# Edits to a minibinder against a DUF3783 domain-containing protein

The target was a DUF3783 domain-containing protein from a Thermoplasmatota archaeon.

Target sequence: MNPGILVYGYDKHDADLICESITQTLQKPIFVTSAVDNESETINSLIDQQHQNKFEEKNTKIIMFISIKNEEIQQILKVFPINVKRPIFCGLTKHNISWPFTDLQEHLLEEQSYWEQQKSTN

Starting binder sequence: MSLEEKLKELLKRVRRRRKSVISFEPEGQLIWMLVRLNEIEDALEELIELAPKLKPEQKKKVEKILKKLEKRFEKINRMFEEYKKKFENQ

Modelled complex:
Amino acid sequence: MNPGILVYGYDKHDADLICESITQTLQKPIFVTSAVDNESETINSLIDQQHQNKFEEKNTKIIMFISIKNEEIQQILKVFPINVKRPIFCGLTKHNISWPFTDLQEHLLEEQSYWEQQKSTN
Amino acid sequence: MSLEEKLKELLKRVRRRRKSVISFEPEGQLIWMLVRLNEIEDALEELIELAPKLKPEQKKKVEKILKKLEKRFEKINRMFEEYKKKFENQ
């Protein structure tokens, strides 16, 4: 599978900044897919890119890494654009590839809140 | 922004438990650890840059926070290396 990202919740300007930063970091082209207006599609379907990407500001921001090595992710994070709101970062897995994007989004928000369900130590 | 305002905002970010996405899947756990390490590293750099400009009382407080963040970074880095080895051995 070719390296790429799913980018959600950024307007066109910010999405372009993110994509340019990642492309420069990797020194190779990546594919970019967006779930805007296709949130009921599976991640696999969104990766196949049979839709035109739409970039639209949303409150929840998500970037999924697809077939990108851990050391490359490390570098991407190190130089991530400072003027862009940081997203929920995640990776493609053998389990989530078959999920509708809406299920991924719900899962990521539940994971984010999972820590909040733990009692604070003192 | 004033120096005191910068410190206040940075301490707020550092003191709060920042929740990164925690995936229950092994590959997602590695990505979460990388994201968290990046967040701690950024906070360390900002605090180190700010600390010499602070009053002695605030400087001592920040130095204690730096030590705690360094310990947290090392812990997560060890977890990352252990998880990474598990994937390489499977």

All structures and effects below were computed, and none was confirmed by experiment.

Variant 1. The binder received arginine in place of Glu25, isoleucine in place of Leu30 and tyrosine in place of Val35. Glu25, in a loop, had hydrogen-bonded to target Thr93 and lain against His95. On helix 2, Leu30 had grazed target Asn70, and Val35 had rested on Leu77 and Phe89. Owing to these edits, the predicted complex weakened greatly. No reliable pose emerged, and either the charge reversal or the bulky tyrosine could have been responsible.

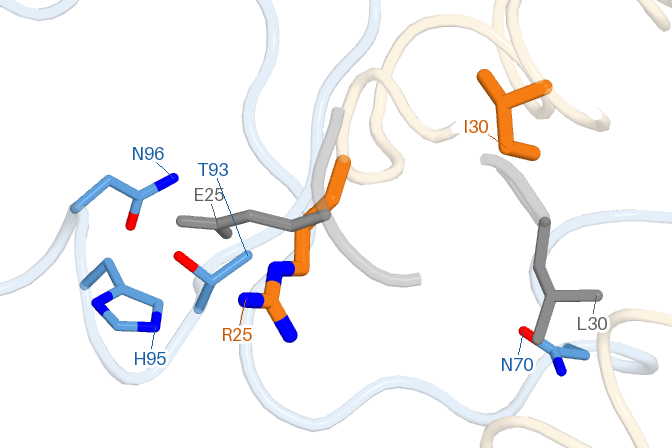
Arg25 and Ile30 overlaid on the earlier pose near target Asn70, Thr93 and His95, with old side chains gray, new ones orange and target residues blue. The close-ups each come from a single predicted structure, whose polar contacts are dashed; the description keeps to bonds found in a majority of the models.

Variant 2. Threonine stood in place of Ser23, tyrosine in place of Phe24 and arginine in place of Leu30. The two loop residues had brushed target Glu111, Phe24 also reaching His107, while Leu30 had skimmed Asn70. The prediction classed this mutant as strongly affinity-reducing. Its position on the target was uncertain, a result that such faint original contacts did not explain.

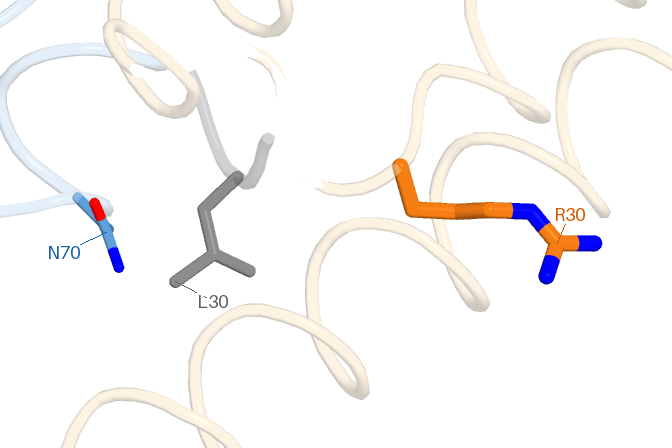
Arg30 overlaid on the earlier pose beside target Asn70.

Variant 3. The edits were glutamine in place of Glu25, valine in place of Leu34 and isoleucine in place of Glu39. Glu25 had bonded to target Thr93, Leu34 had lain across Asn70, Ile73 and Gln74, and Glu39 had just reached Arg86. With the starting design as baseline, predicted affinity fell steeply. The model found no dependable arrangement; valine may have been too short to cover the target helix.

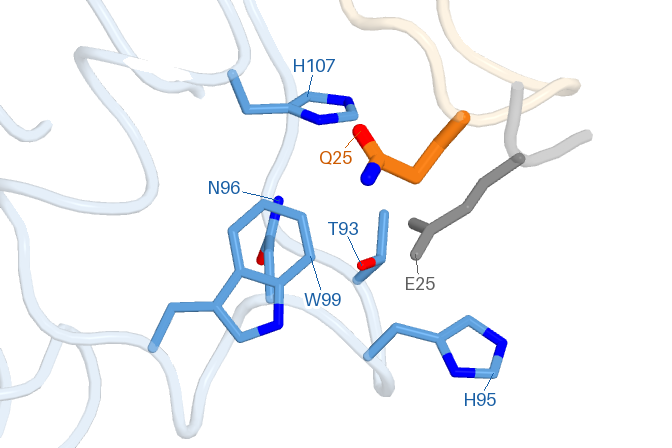
Gln25 with target Thr93, His95, Trp99 and His107.

Variant 4. This variant carried serine in place of Glu25, the partner of target Thr93 and His95, and arginine in place of Leu30, at the edge of Asn70. The computed effect was highly unfavorable for binding. No pose could be trusted. Both edits made the binder more positive, but their effects could not be separated.

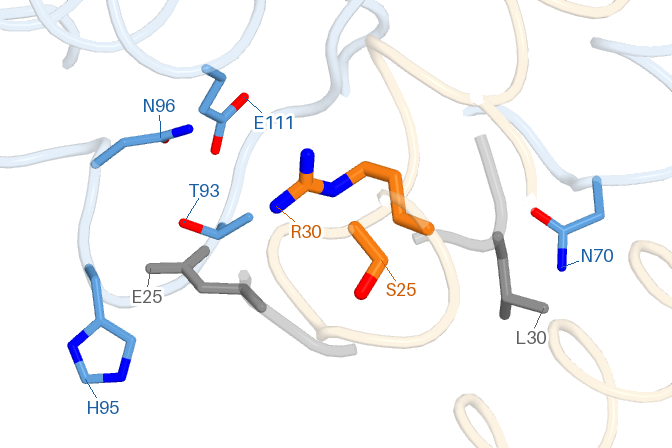
Ser25 and Arg30 overlaid on the earlier pose near target Asn70, Thr93 and His95.

Variant 5. Helix 2 took serine in place of both Leu30 and Leu34, and aspartate in place of Asn38. The leucines had faced target Asn70, with Leu34 also covering Ile73 and Gln74. Asn38 had hydrogen-bonded to target Arg86 and the Leu77 backbone. This binder was a much weaker predicted hit than the starting design. It had no settled placement, plausibly because serine offered little nonpolar surface and aspartate could not donate a hydrogen bond.

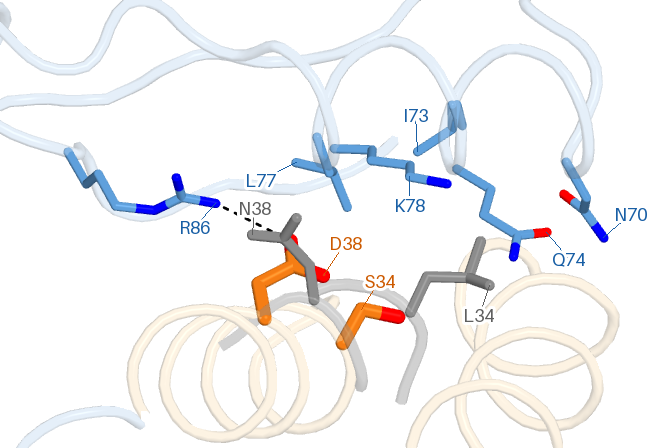
Asp38 and Ser34 with target Ile73, Gln74, Leu77 and Arg86.

Variant 6. The loop received histidine in place of Phe24, which had grazed target His107 and Glu111, and glutamine in place of Glu25, which had bonded to Thr93. With these edits, the modelled complex weakened. Its geometry was unresolved. Glutamine kept the shape of glutamate, so the lost charge may have mattered, although the histidine could not be excluded.

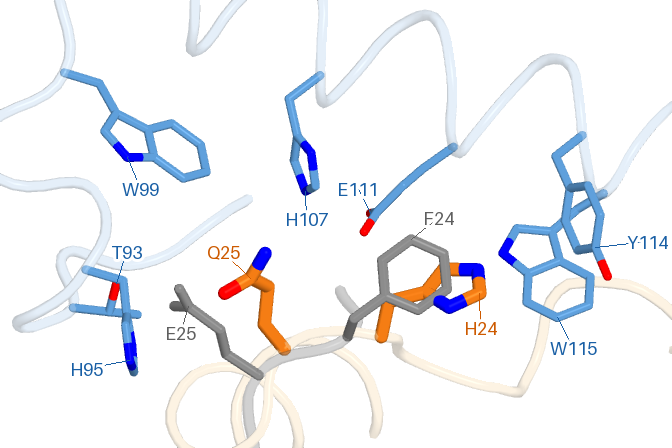
Gln25 and His24 with target Thr93, His95, His107 and Glu111.

Variant 7. The edits were methionine in place of Ile31, tyrosine in place of Asn38 and glutamate in place of Asp42. Ile31 had sat against target Ile73 and Cys90, Asn38 had bonded to Leu77 and Arg86, and Asp42 had skimmed Arg86. The mutant was computed to be sharply affinity-reducing. No credible pose was found. All three side chains had grown, so crowding was one possible cause.

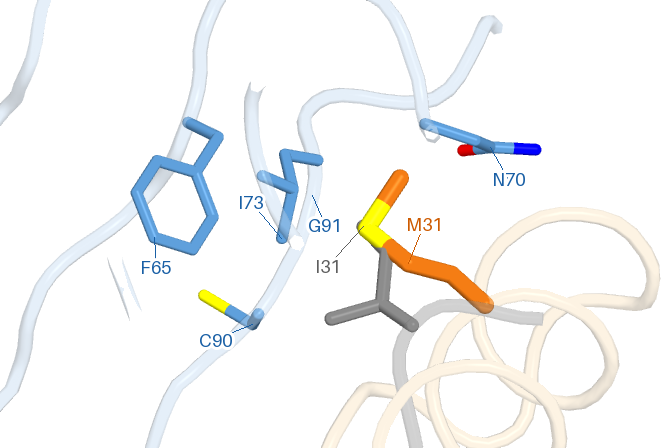
Met31 among target Phe65, Ile73 and Cys90.

Variant 8. Lysine stood in place of both Glu25 and Glu39, and tyrosine in place of Leu34. The glutamates had met target Thr93 and, faintly, Arg86, respectively; Leu34 had covered Ile73 and its neighbors. Relative to the starting design, expected affinity dropped far below baseline. The binder could not be placed reliably, perhaps because of the charge reversals or the larger ring.

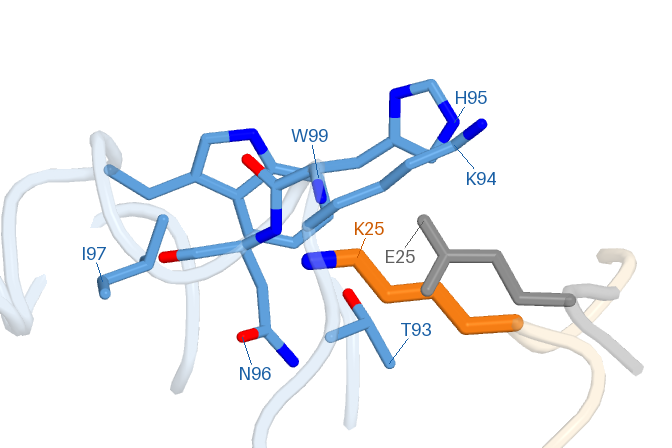
Lys25 overlaid on the earlier pose near target Thr93, Lys94 and His95.

Variant 9. The binder took tyrosine in place of Arg16, arginine in place of Phe24 and valine in place of Ile31. Arg16, in the loop, had lacked a steady partner, Phe24 had brushed target His107 and Glu111, and Ile31 had contacted Ile73 and Cys90. The predicted effect was favorable for binding, and this variant became the current lead. In a shifted pose, Tyr16 met target Gln112, Val31 lay on Phe65 and Cys90, and binder Arg15 reached Lys119; Arg24 made no lasting contact. The smaller valine may have let helix 2 settle against the target strands, though no edit was tested alone.

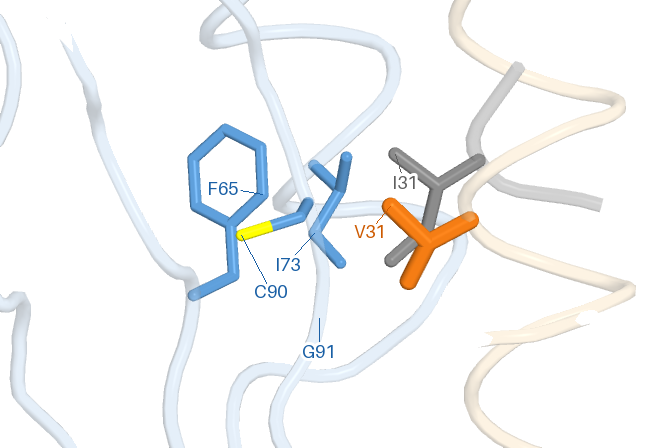
Val31 with target Phe65, Ile73, Cys90 and Gly91.

Variant 10. Helix 2 received tryptophan in place of Gly28, which had only skimmed target Thr93. This binder was a stronger predicted hit than the current lead and replaced it. The pose moved again, and Trp28 lay among target Cys90, Thr93, Leu104, His107 and Leu108, hydrogen-bonding to Glu111. Binder Ser20 gained target Tyr114, and binder Ile22 gained His107 and Glu110. The ring apparently filled a partly nonpolar hollow that glycine had left empty.

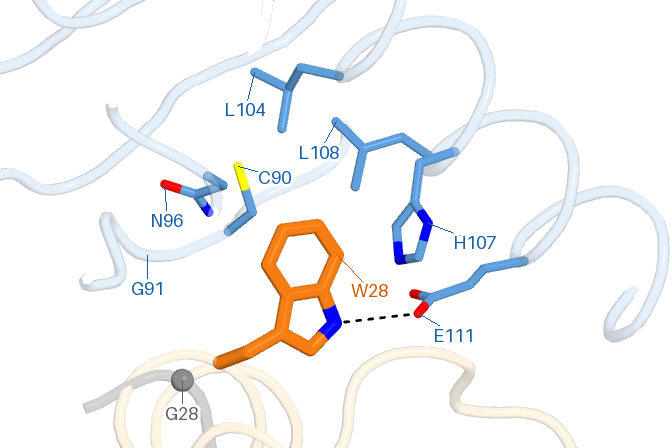
Trp28 among target Cys90, Leu104, His107, Leu108 and Glu111.

Variant 11. The edits were glutamate in place of Ser20, leucine in place of Glu25 and asparagine in place of Glu27. Ser20 had touched target Tyr114, Glu25 had hydrogen-bonded to Thr93 and His95, and Glu27 had leaned on Thr93. Owing to these edits, the computed complex weakened severely. No convincing pose remained; leucine's inability to make the bonds of Glu25 was a plausible contributor.

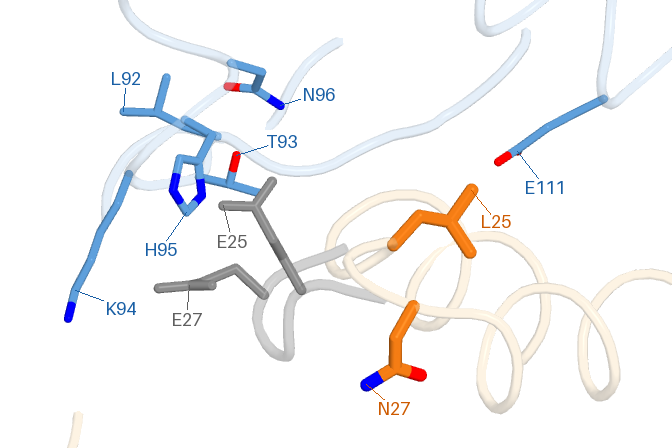
Leu25 and Asn27 overlaid on the earlier pose near target Thr93, Lys94 and His95.

Variant 12. This variant had leucine in place of both Ile22 and Val31, and alanine in place of Trp28. Ile22 had contacted target His107, Glu110 and Glu111, Val31 had rested on Phe65, Cys90 and Gly91, and Trp28 had occupied the hollow beside Leu104. The prediction classed it as strongly affinity-reducing. The binder shifted: Leu22 lost steady contact, Ala28 merely grazed target Thr93, and Leu31 met Phe65, Ile73 and Cys90. Emptying the hollow probably contributed.

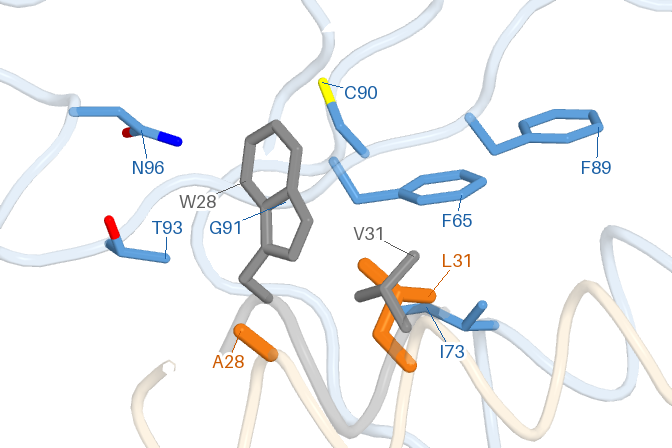
Leu31 and Ala28 with target Phe65, Ile73, Cys90 and Thr93.

Variant 13. Helix 1 carried isoleucine in place of Lys12, which had brushed target Glu116. Against the current lead, the edit lowered predicted affinity. Ile12 reached target Lys119, but this contact may not have repaid the loss of a positive charge near the glutamate.

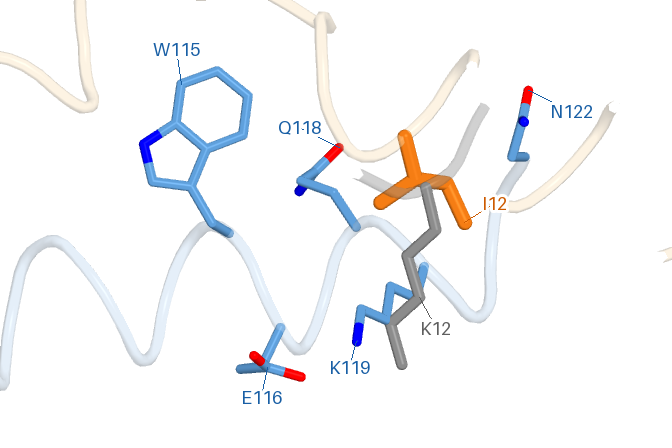
Ile12 near target Trp115, Glu116 and Lys119.

Variant 14. Asparagine stood in place of Arg15, and phenylalanine in place of Trp32. Arg15, on helix 1, had lightly touched target Trp115, Gln118 and Lys119; Trp32, on helix 2, had lacked a steady partner. The modelled effect was very unfavorable for binding. Asn15 only skimmed target Lys119, and Phe32 met Glu111. Despite gains elsewhere, binder Ser20 and Ile22 lost contacts with target Tyr114, His107 and Glu110, suggesting a disturbed loop.

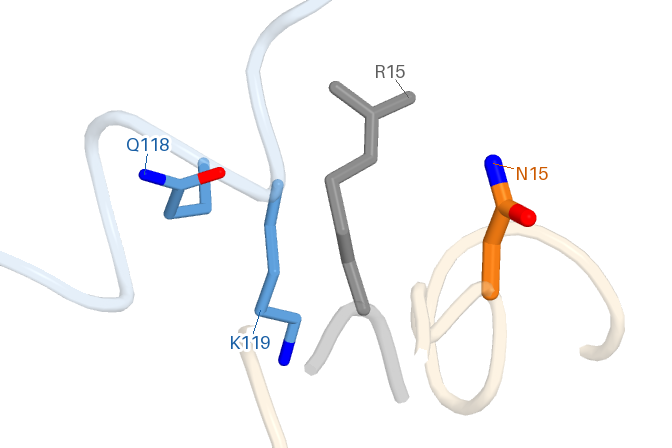
Asn15 near target Gln118 and Lys119.

Variant 15. The sole edit was glycine in place of Val31, which had lain on target Phe65, Cys90 and Gly91. This binder was a far weaker predicted hit than the current lead. It had no trustworthy pose. Glycine probably left a cavity in the nonpolar center of the interface and loosened helix 2.

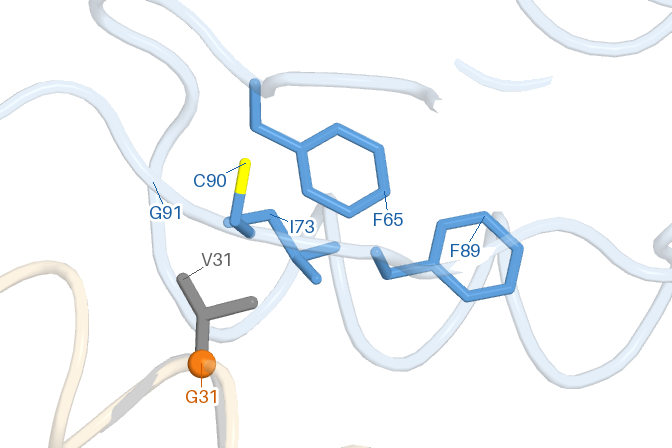
Gly31 overlaid on the earlier pose near target Phe65, Phe89 and Cys90.

Variant 16. Helix 3 took glutamine in place of Phe87, which had made no steady target contact. Owing to this edit, the predicted complex weakened greatly. The pose became uncertain. Interface contacts offered no explanation, although the phenylalanine may have supported the binder's own fold.

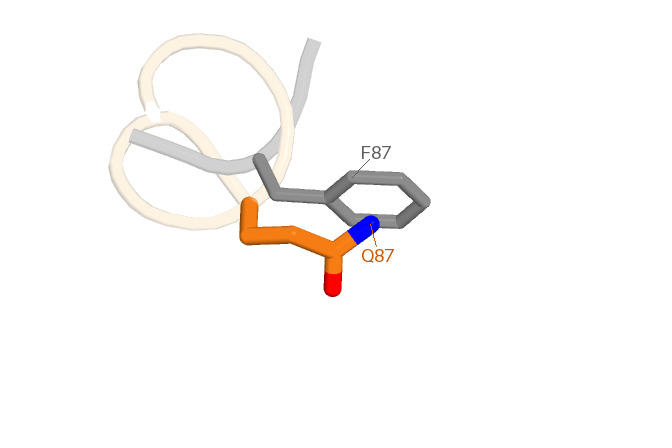
Gln87 overlaid on the earlier pose, with no target residue close enough to draw.

Variant 17. The loop received tyrosine in place of Arg17, which had grazed target Trp115. The mutant was computed to be heavily affinity-reducing. Tyr17 found no partner, binder Ser20 left target Tyr114, and binder Ile22 lost its Glu110 contact and its backbone bond to Glu111. Arg17 may therefore have helped position the loop.

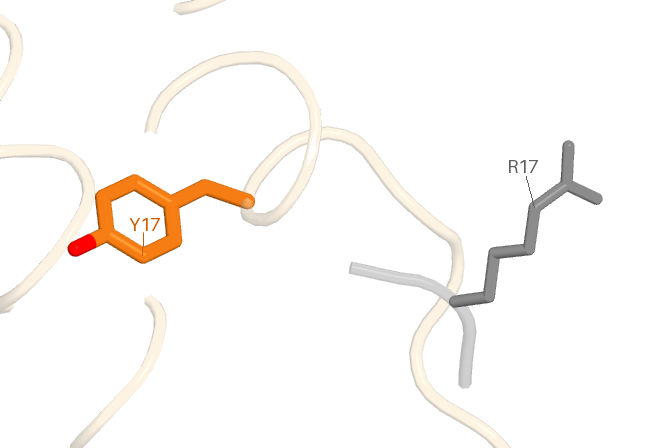
Tyr17 with the old binder overlaid on the new pose, and no target residue close enough to draw.

Variant 18. Helix 2 had methionine in place of Trp28 and lysine in place of Arg36. Trp28 had filled the hollow and bonded to target Glu111, whereas Arg36 had lacked steady contact. With the current lead as baseline, the pair raised predicted affinity and was carried forward. The pose shifted, bringing Met28 against target Asn96, Trp99 and His107, and Lys36 against Trp115. Binder Ser23 bonded to target Glu111 and binder Glu25 met Trp99 and His107, while Ser20 and Ile22 gave up contacts. Flexible methionine may have allowed a better seating, but its share could not be separated from that of lysine.

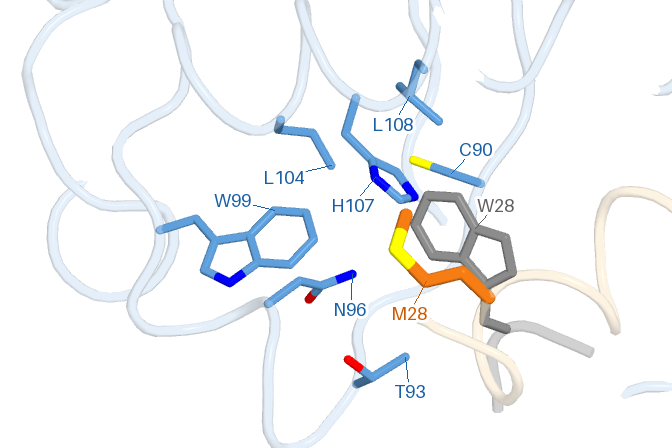
Met28 with target Asn96, Trp99, Leu104 and His107.

Variant 19. The edit was methionine in place of Glu39, a helix 2 residue with no steady target partner in the current lead. The expected effect was unfavorable for binding. Met39 also made no lasting contact. Binder Ser20 regained target Tyr114, but Ser23 lost its bond to target Glu111, and Glu25 left Trp99 and His107, suggesting an indirect effect.

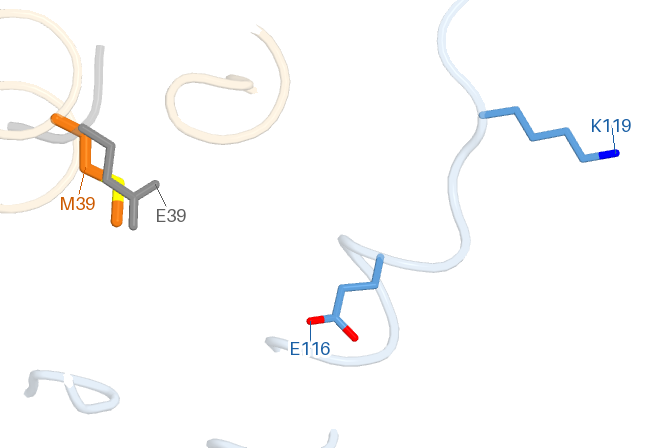
Met39 near target Glu116 and Lys119.

The best design was variant 18, which carried Tyr16, Arg24, Met28, Val31 and Lys36. Its interface was modelled with confidence, and its predicted binding far surpassed that of the starting design.

Final binder sequence: MSLEEKLKELLKRVRYRRKSVISREPEMQLVWMLVKLNEIEDALEELIELAPKLKPEQKKKVEKILKKLEKRFEKINRMFEEYKKKFENQ

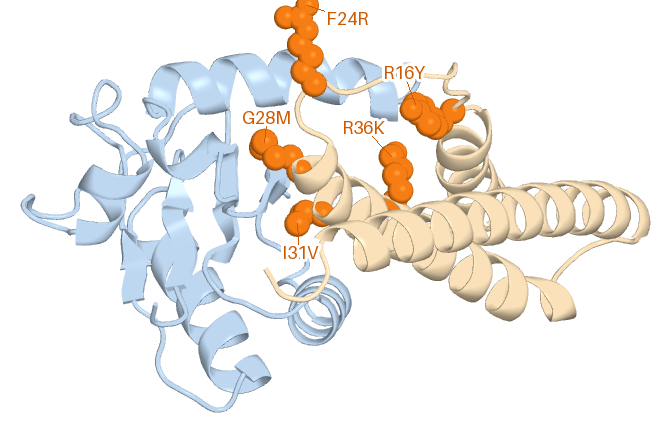
The final complex, with the target pale blue, the binder pale orange and side chains that differ from the start as orange spheres.

Against this target, the predictions favored an interface built on binder helix 2. Position 31 suited a compact nonpolar side chain, valine, against target Phe65, Phe89 and Cys90. Position 28 suited a large hydrophobic one, finally methionine beside target Trp99 and His107. Leu34 and Val35 covered target Ile73, Leu77 and Phe89, and the amide of Asn38 bonded to target Arg86. On the other flank, binder Tyr16, Gln29, Trp32, Met33 and Lys36 gathered around target Trp115, while Ser23, Gln29 and Trp32 supplied hydrogen bonds to target Glu111. Many of these preferences rested on modelled contacts rather than single edits.

The predictions disfavored very small residues at positions 28 and 31. Every variant that replaced Glu25, Leu30, Leu34 or Asn38 also lost ground, though always alongside other edits. Finally, they favored keeping Lys12, Arg17, Glu39 and Phe87, where single edits lowered predicted binding even though the original residues made little or no contact with the target.